Variants of an antibody Fv against a bacterial DNA methyltransferase

The target was a bacterial DNA methyltransferase: MAVIQLSPFSKKVIETILKIPKGKVATYKQIAELAGKPQGARGVSWILHSCSTTYKLPWHRVLNSQGRISFEVESRNYREQKKKLEKEGVEFSADGKLDLLKFQWSKRPAKSKSQASKPKMFS

The starting Fv, numbered sequentially along each chain: VH: QVQLVQSGAEVKKPGSSVKVSCKASGYTFTDYGMNWVRQAPGQGLEYLGIIIPSVFLINYNEKFKGRVTITADKSTSTAYMELSSLRSEDTAVYYCARAEFDSGAGSISMDVWGQGTMVTVSS VL: DVVMTQSPLSLPVTLGQPASISCRSSQSLYNGHGATFVYWFQQRPGQSPRRLIYQNSKLSSGVPDRFSGSGSGTDFTLKISRVEAEDVGVYYCMQELNGLATFGQGTKLEIK

Modelled complex:
């Protein structure tokens, strides 16, 4: 059994991944940006590796910025991720790419909430 | 040119603590994780846990819960493992081993190993 | 809680002959977020372990191609096509299911 300790960034990554809608995908970079570290895409990959089972993450909804599954094409991981996404209505071209304009989750970082206190515009 | 250089051998009394360091060079410390493994004399390899400094994720082997503490210092590119309440059966060589990011997924992998640190626990 | 069981634990081999080491996991190394991988390490006398094989069958950089790995599910094998004197040492399999590594007991390879 493992005992996992998480930073605030790691908790935000987990929360963000849990929010990806069925039938949509997010990129590693997008999740890192939503969690407040735009350069944290590798951190997202680590969290998926270490935490997906424990937190029941929809890991299959996360892929790279080219619209491709990151596992090798002939691997069982690749086939399982692709199958799960297709069951949710996501479509891949013959060369294994999906259309991010169609399937990428449109969520963007909240303005000023993660970076600054409220301005005093009412006092 | 990738190197993991560990602190020197230690002799400890039962009930005390030991802290082993592992200084990384030749690569970007925060792009990788660091595993800790030990080997008692004449015995096999035993996993202690992993730290992923970029996301402050730490995963411990439950066998050692409450006795092992794994940390890292990004500014010195150094990982640490501390084992408390030492017993004679904790006598072992302690290794750090780099966790490589492979095929777009993080992994334990252990592609580069430190030279080992002998810890002897005797009365 | 995955146990990796190696066989044999002691392997005397004549120079130039093949060697085979088996490793069995106590459970399938597939999980709900995809398959995991088996690794093979070599530890020569007095040295740190060295990774030979990753992702079940991929050869690490600088490892001679007389080493090969295979297997899936619960059964994994390391083969050496022709044993050389430098191959003396202890060989370990390892799995990483859910980010927690466990090792086999080790197989000591000796030249007879």
């Amino acid at each position: 059994m493992a005992v996992i300790q998480l930073s605030p960034f790691s908790k935000k990554v987990i929360e963000t991944i849990l929010k990806i809608p069925k039938g949509k995908v997010a990129t590693y970079k997008q999740i890192a940006e939503l969690a407040g570290k735009p350069q944290g895409a590798r951190g997202v990959s680590w969290i998926l590796h270490s935490c997906s089972t424990t937190y029941k993450l929809p890991w299959h909804r996360v892929l790279n910025s080219q619209g491709r599954i990151s596992f090798e094409v002939e691997s069982r991981n690749y086939r399982e991720q692709k199958k799960k996404l297709e069951k949710e209505g996501v479509e891949f071209s013959a060369d294994g790419k999906l259309d991010l304009l169609k399937f990428q989750w449109s969520k963007r970082p909240a303005k000023s909430k993660s970076q600054a206190s409220k301005p005093k515009m009412f006092s | 040119q990738v190197q993991l250089v560990q602190s020197g051998a230690e002799v400890k009394k039962p009930g005390s603590s030991v802290k082993v360091s592992c200084k990384a060079s030749g690569y970007t410390f925060t792009d990788y994780g660091m595993n800790w493994v030990r080997q008692a004399p004449g015995q096999g390899l035993e996993y202690l846990g992993i730290i992923i400094p970029s996301v402050f994720l730490i995963n411990y082997n439950e066998k050692f819960k409450g006795r092992v503490t794994i940390t890292a210092d990004k500014s010195t590119s150094t990982a640490y493992m501390e084992l408390s309440s030492l017993r004679s059966e904790d006598t072992a060589v302690y290794y750090c081993a780099r966790a490589e990011f492979d095929s777009g997924a993080g992994s334990i992998s252990m592609d580069v190993w430190g030279q080992g640190t002998m810890v002897t626990v005797s009365s | 809680d995955v146990v990796m069981t190696q066989s044999p634990l002691s392997l005397p081999v004549t120079l130039g002959q093949p060697a085979s080491i088996s490793c069995r996991s106590s459970q399938s190394l597939y999980n709900g977020h995809g398959a995991t991988f088996v690794y093979w390490f070599q530890q020569r006398p007095g040295q740190s372990p060295r990774r030979l094989i990753y992702q079940n069958s991929k050869l690490s950089s600088g490892v001679p191609d007389r080493f090969s790995g295979s297997g899936s599910g619960t059964d994994f094998t390391l083969k050496i096509s022709r044993v050389e004197a430098e191959d003396v040492g202890v060989y370990y399999c390892m799995q990483e299911l859910n980010g927690l590594a466990t090792f086999g007991q080790g197989t000591k390879l000796e030249i007879k």

All structures and effects on binding were computed, and none was measured.

The first trial, light G34S, was predicted to stabilize the complex and became the running best. In CDR-L1, the glycine had only grazed target W59 and N77. Serine lay against target H49 and hydrogen-bonded to it, while its backbone and that of nearby residues bonded to target N77. A small polar side chain may have helped seat the loop.

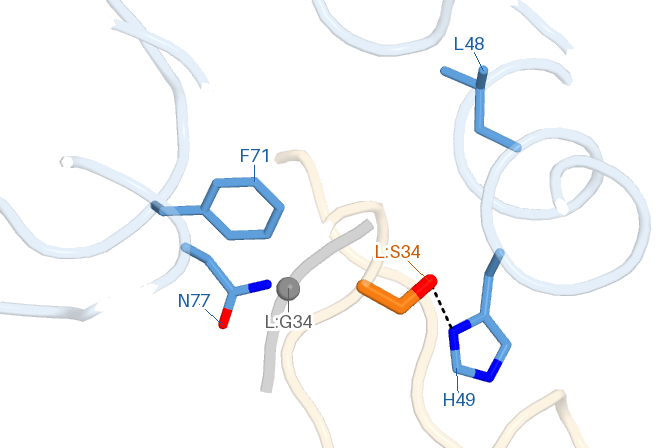
Light G34S near target H49 and N77, with the old residue gray, the new one orange and the target blue. In every panel, a dashed line is a polar contact in that particular model; the text counts only contacts that most of the models share.

Heavy G104R/G106N came out far ahead in the prediction and was carried forward. Both CDR-H3 glycines had made little contact. Heavy R104 rested on target E72 and shared a backbone hydrogen bond with it, while heavy N106 hydrogen-bonded to target H49 and packed against H49 and F71. Heavy F101 and I108 also closed onto target H49. The larger residues probably filled space and steadied a flexible loop, though their contributions could not be separated.

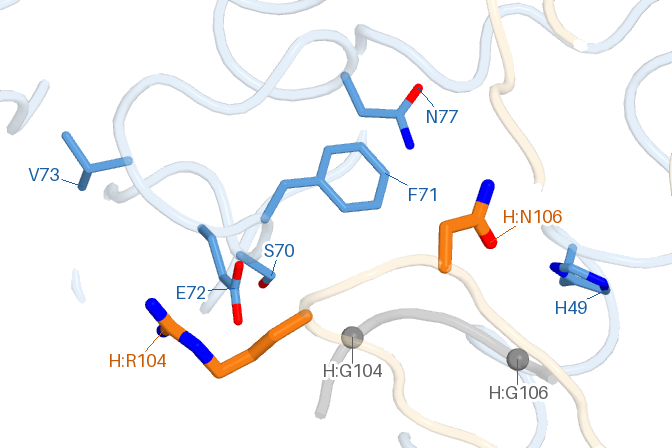
Heavy G104R/G106N with target H49, F71 and E72.

Heavy R104S with light A35P was predicted to destabilize the complex greatly and was dropped. Serine touched target S70 instead of E72, and proline exchanged a backbone hydrogen bond to target N77 for contact with F71. Heavy F101 also left target H49, and heavy N106 left target F71, suggesting that the new CDR-H3 arrangement had partly unravelled.

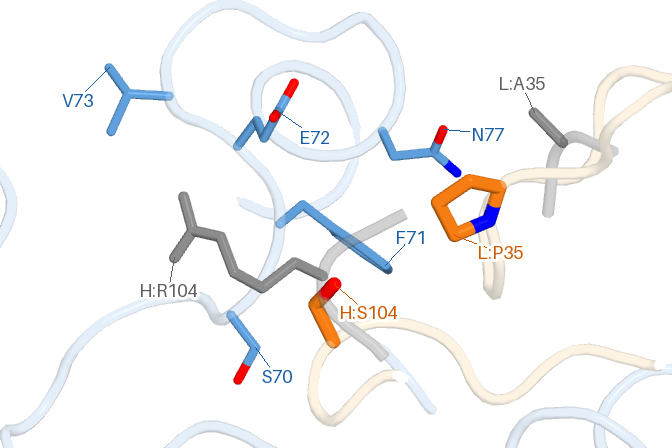
Heavy R104S and light A35P with target S70, F71, E72 and N77.

Heavy G33P/L57S with light L100F came out behind the running best. Proline gained contact with target W46, and phenylalanine reached target A2 as well as M1. However, heavy L57 had nestled among target I4, L6, I47 and S50, whereas serine offered a hydrogen bond to target S10. Uncovering that largely hydrophobic patch may have outweighed the gains.

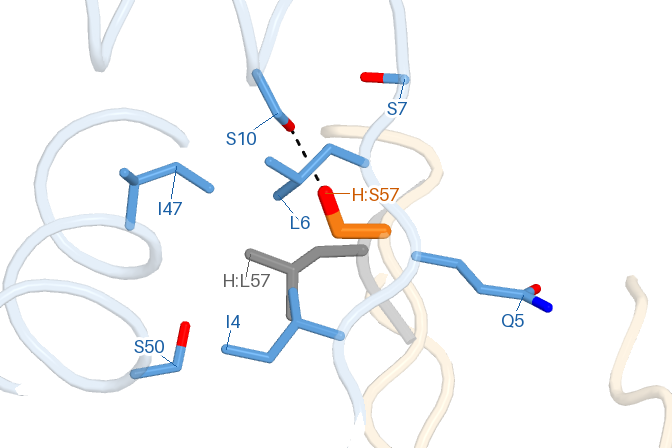
Heavy L57S with target I4, L6, S10, I47 and S50.

Heavy I58L fell far behind in the prediction and was not kept. Both isomers lay against target Q5 and paired with its backbone. Heavy L57 lost touch with target I4, but the contacts hardly explained so large an effect. One possibility was that beta-branched isoleucine better supported the extended backbone needed beside a target strand.

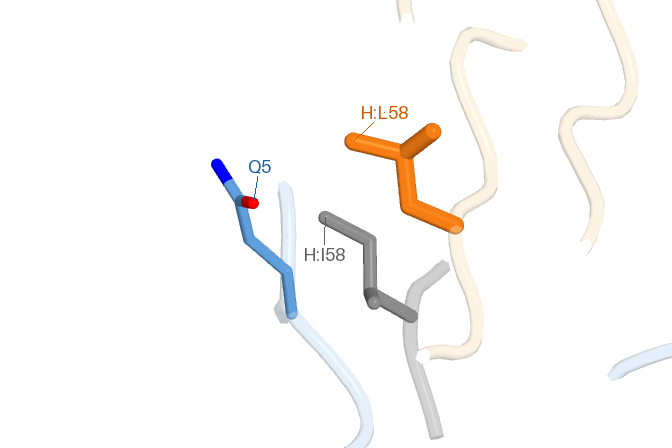
Heavy I58L beside target Q5.

Heavy S107D left predicted stability about the same, so serine stayed. Either residue only brushed target H49, and the added negative charge found no partner. A new backbone hydrogen bond from heavy A105 to target N77 brought no evident benefit.

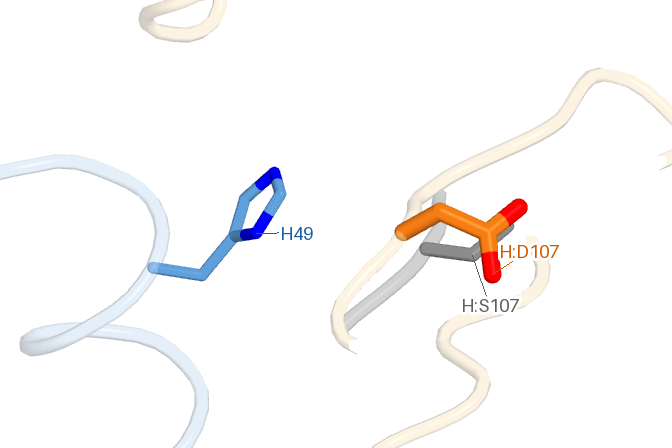
Heavy S107D near target H49.

Heavy F56D/F101L was predicted to destabilize the complex and was set aside. Aspartate formed a salt bridge with target K37 but gave up the packing and backbone bond at target S7, and heavy K74 now sat near that same positive lysine. Leucine lay against target R42 and W46 without the ring's reach to S45 and H49. Heavy R104 also lost its backbone bond to target E72, so a looser CDR-H3 may have contributed.

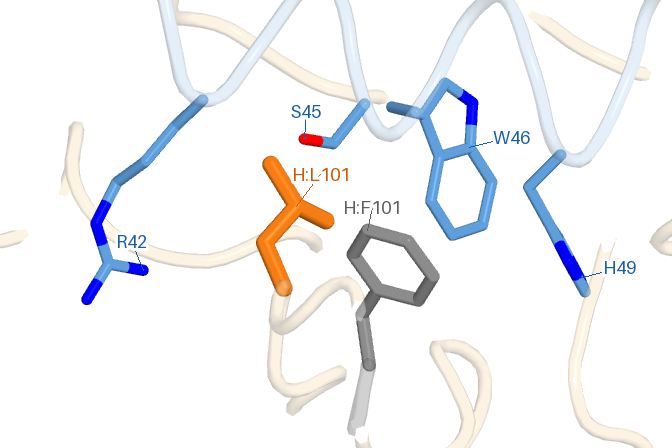
Heavy F101L with target R42, S45, W46 and H49.

Heavy Y32W/S103G with light S34W came out far behind the running best. Neither heavy position had much contact before or after. Light S34 by now only skimmed target N77, while tryptophan spread across target L48, S52, W59, F71 and N77. Meanwhile heavy F101 lost target H49, and heavy R104 lost its bond to target E72. The broad new contact apparently came at the expense of the neighboring loop.

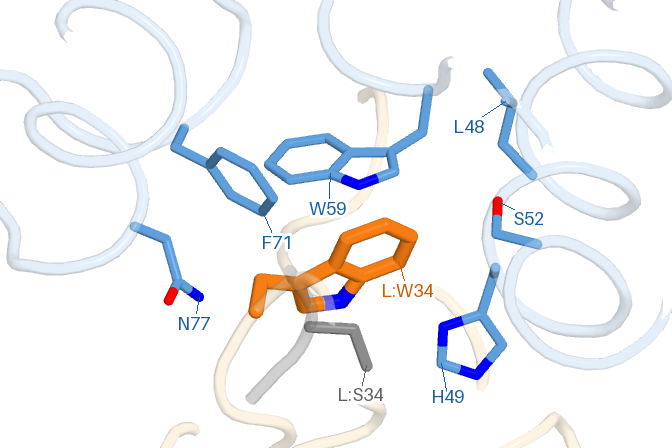
Light S34W among target L48, S52, W59, F71 and N77.

Light Y30H finished about level in the prediction and was not adopted. Histidine preserved the tyrosine's packing against target R76 and E80 and added a hydrogen bond to R76. Such a bond can yield little when it merely replaces bonds to water.

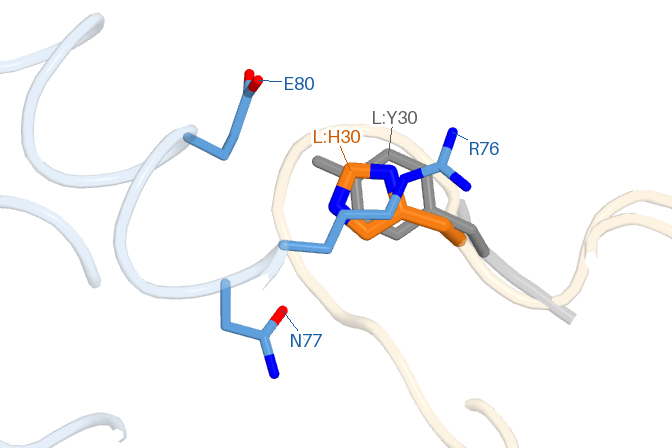
Light Y30H with target R76, N77 and E80.

Heavy V55T was predicted to destabilize the complex severely, and valine was retained. Valine had fitted against target F9, G43 and I47, with its backbone bonded to target S7 and S10. Threonine lost the I47 contact and the S10 bond, and adjacent heavy F56 came away from target S7. Because the two side chains have nearly the same shape, the likely cost was putting a hydroxyl in a nonpolar pocket.

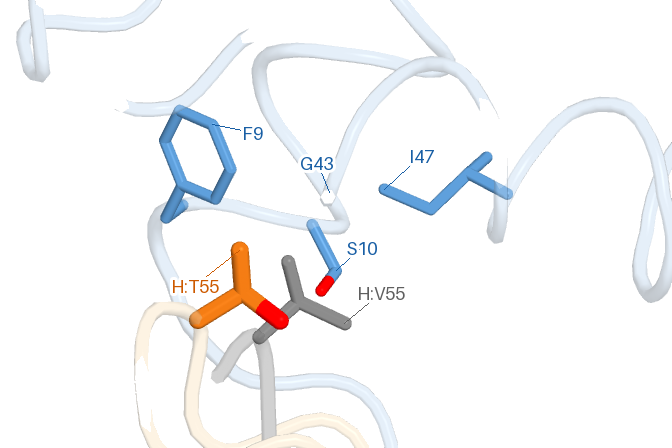
Heavy V55T with target F9, S10, G43 and I47.

Heavy Y32F/V55I/F56W came out behind in the prediction and was discarded. Heavy F32 made no lasting contact, while isoleucine kept the valine's contacts and added target W46. Tryptophan lost the hold on target S7, and CDR-H3 lost interactions with target H49, F71 and E72. Extra bulk in CDR-H2 may have shifted the binder, but no single mutation could be blamed.

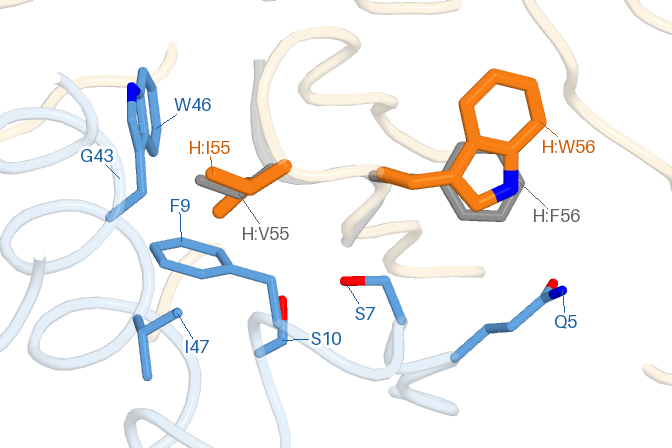
Heavy V55I/F56W with target S7, F9, W46 and I47.

Heavy F56N with light Y30T/L100R was predicted to stabilize the complex and became the running best. Each position actually lost contact: asparagine withdrew from target S7, threonine from target R76 and E80, and arginine from target M1. The backbones of light G32 and H33 gained hydrogen bonds to target N77, while light A35 lost its own. CDR-L1 may have settled more favorably, although the contacts did not clearly account for the gain.

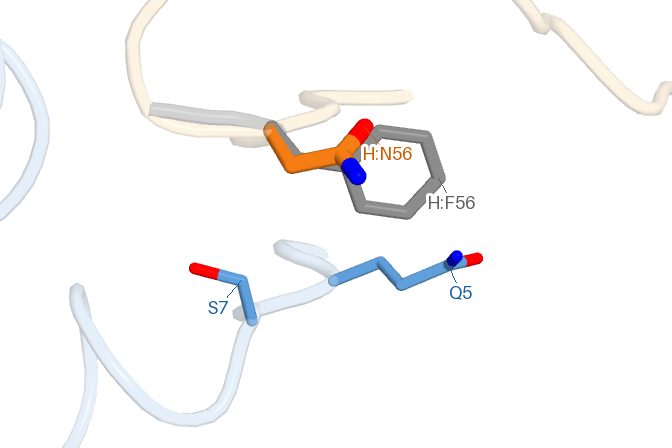
Heavy F56N near target Q5 and S7.

Heavy F101M/R104K/I108H came out behind this new running best. Methionine covered the same target residues as phenylalanine, and lysine replaced the backbone bond to target E72 with a salt bridge. Heavy I108 had leaned on target W46 and H49, whereas histidine found no stable partner. Losing that nonpolar packing and the backbone pairing plausibly cost more than the salt bridge returned.

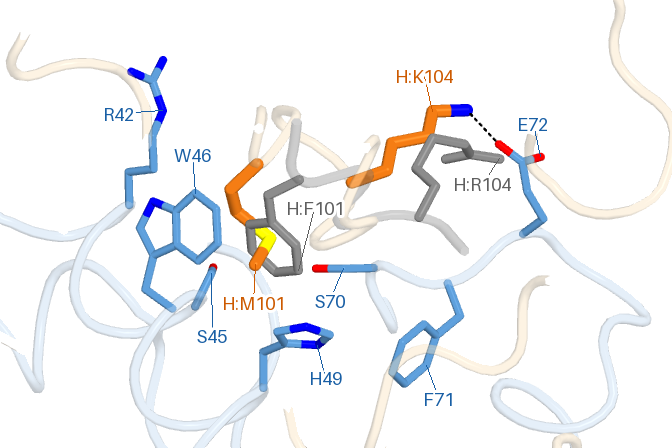
Heavy F101M/R104K with target R42, W46, H49 and E72.

Heavy G33V with light A35N/E96W was predicted to be strongly destabilizing and was not kept. Valine gained contact with target W46, and asparagine remained as peripheral as alanine. Light E96 had hydrogen-bonded to target H49, but tryptophan only pressed against it, and heavy N106 lost its backbone bond to the same histidine. This suggested that target H49 needed polar partners as well as cover.

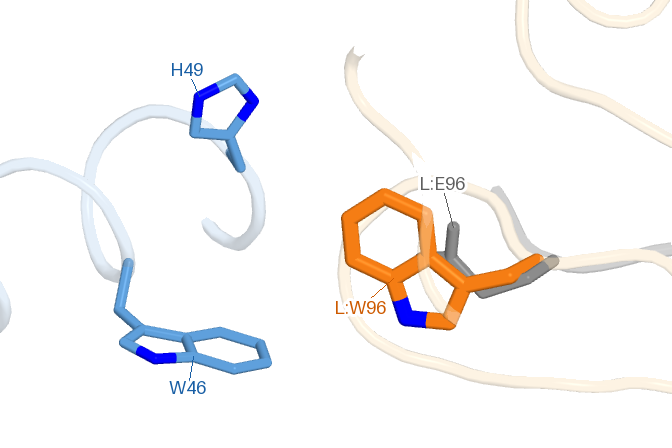
Light E96W with target W46 and H49.

Heavy S103R with light G32S made no appreciable difference in the prediction, and the running best stood. Unlike the serine it replaced, arginine packed against and hydrogen-bonded to target S45, but it brought positive charge close to target R42. In CDR-L1, positions 32 and 33 lost their backbone bonds to target N77. Gains and losses may have cancelled.

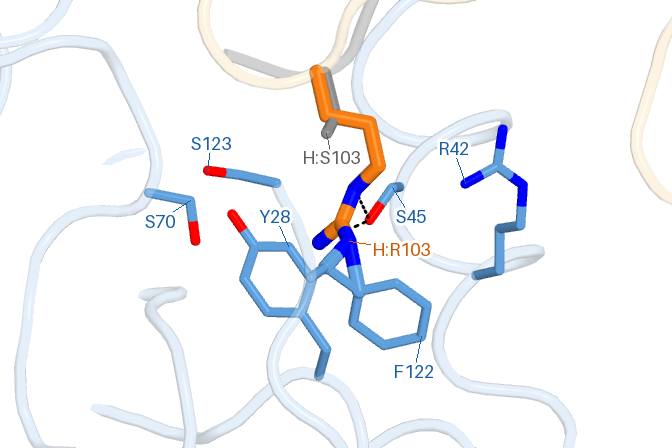
Heavy S103R with target Y28, R42, S45 and S70.

The best design overall carried heavy F56N/G104R/G106N and light Y30T/G34S/L100R. It came out far ahead of the start in the prediction, with a confidently modelled interface.

Its sequence: VH: QVQLVQSGAEVKKPGSSVKVSCKASGYTFTDYGMNWVRQAPGQGLEYLGIIIPSVNLINYNEKFKGRVTITADKSTSTAYMELSSLRSEDTAVYYCARAEFDSRANSISMDVWGQGTMVTVSS VL: DVVMTQSPLSLPVTLGQPASISCRSSQSLTNGHSATFVYWFQQRPGQSPRRLIYQNSKLSSGVPDRFSGSGSGTDFTLKISRVEAEDVGVYYCMQELNGRATFGQGTKLEIK

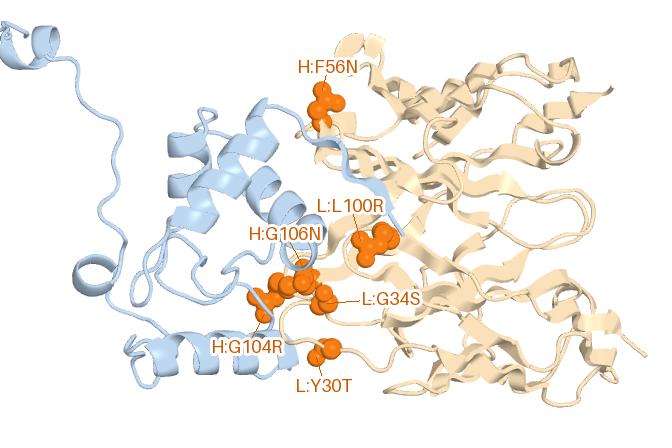
The final complex, with the target pale blue, the binder pale orange and side chains that differ from the start as orange spheres.

Taken together, the predictions favored a CDR-H2 that paired with the target's N-terminal strand and covered the hydrophobic surface beside it. The clearest evidence, from single mutations, supported valine at heavy 55 and isoleucine at heavy 58. Combined mutations also pointed to leucine at heavy 57. Around target W46 and H49, the favored designs joined nonpolar packing from heavy F101 and I108 with hydrogen bonds from heavy N106 and light E96. Heavy R104 paired with the backbone of target E72, and a small serine at light 34 suited a CDR-L1 whose backbone bonded to target N77.

Light 30 and heavy 107 tolerated the changes tried, and heavy 56 did not need an aromatic ring. The predictions disfavored a polar side chain at heavy 55 and even the leucine isomer at heavy 58. They also went against combinations that put tryptophan at light 34 or 96, enlarged heavy G33, or gained local contact while loosening CDR-H3 from target H49 and E72.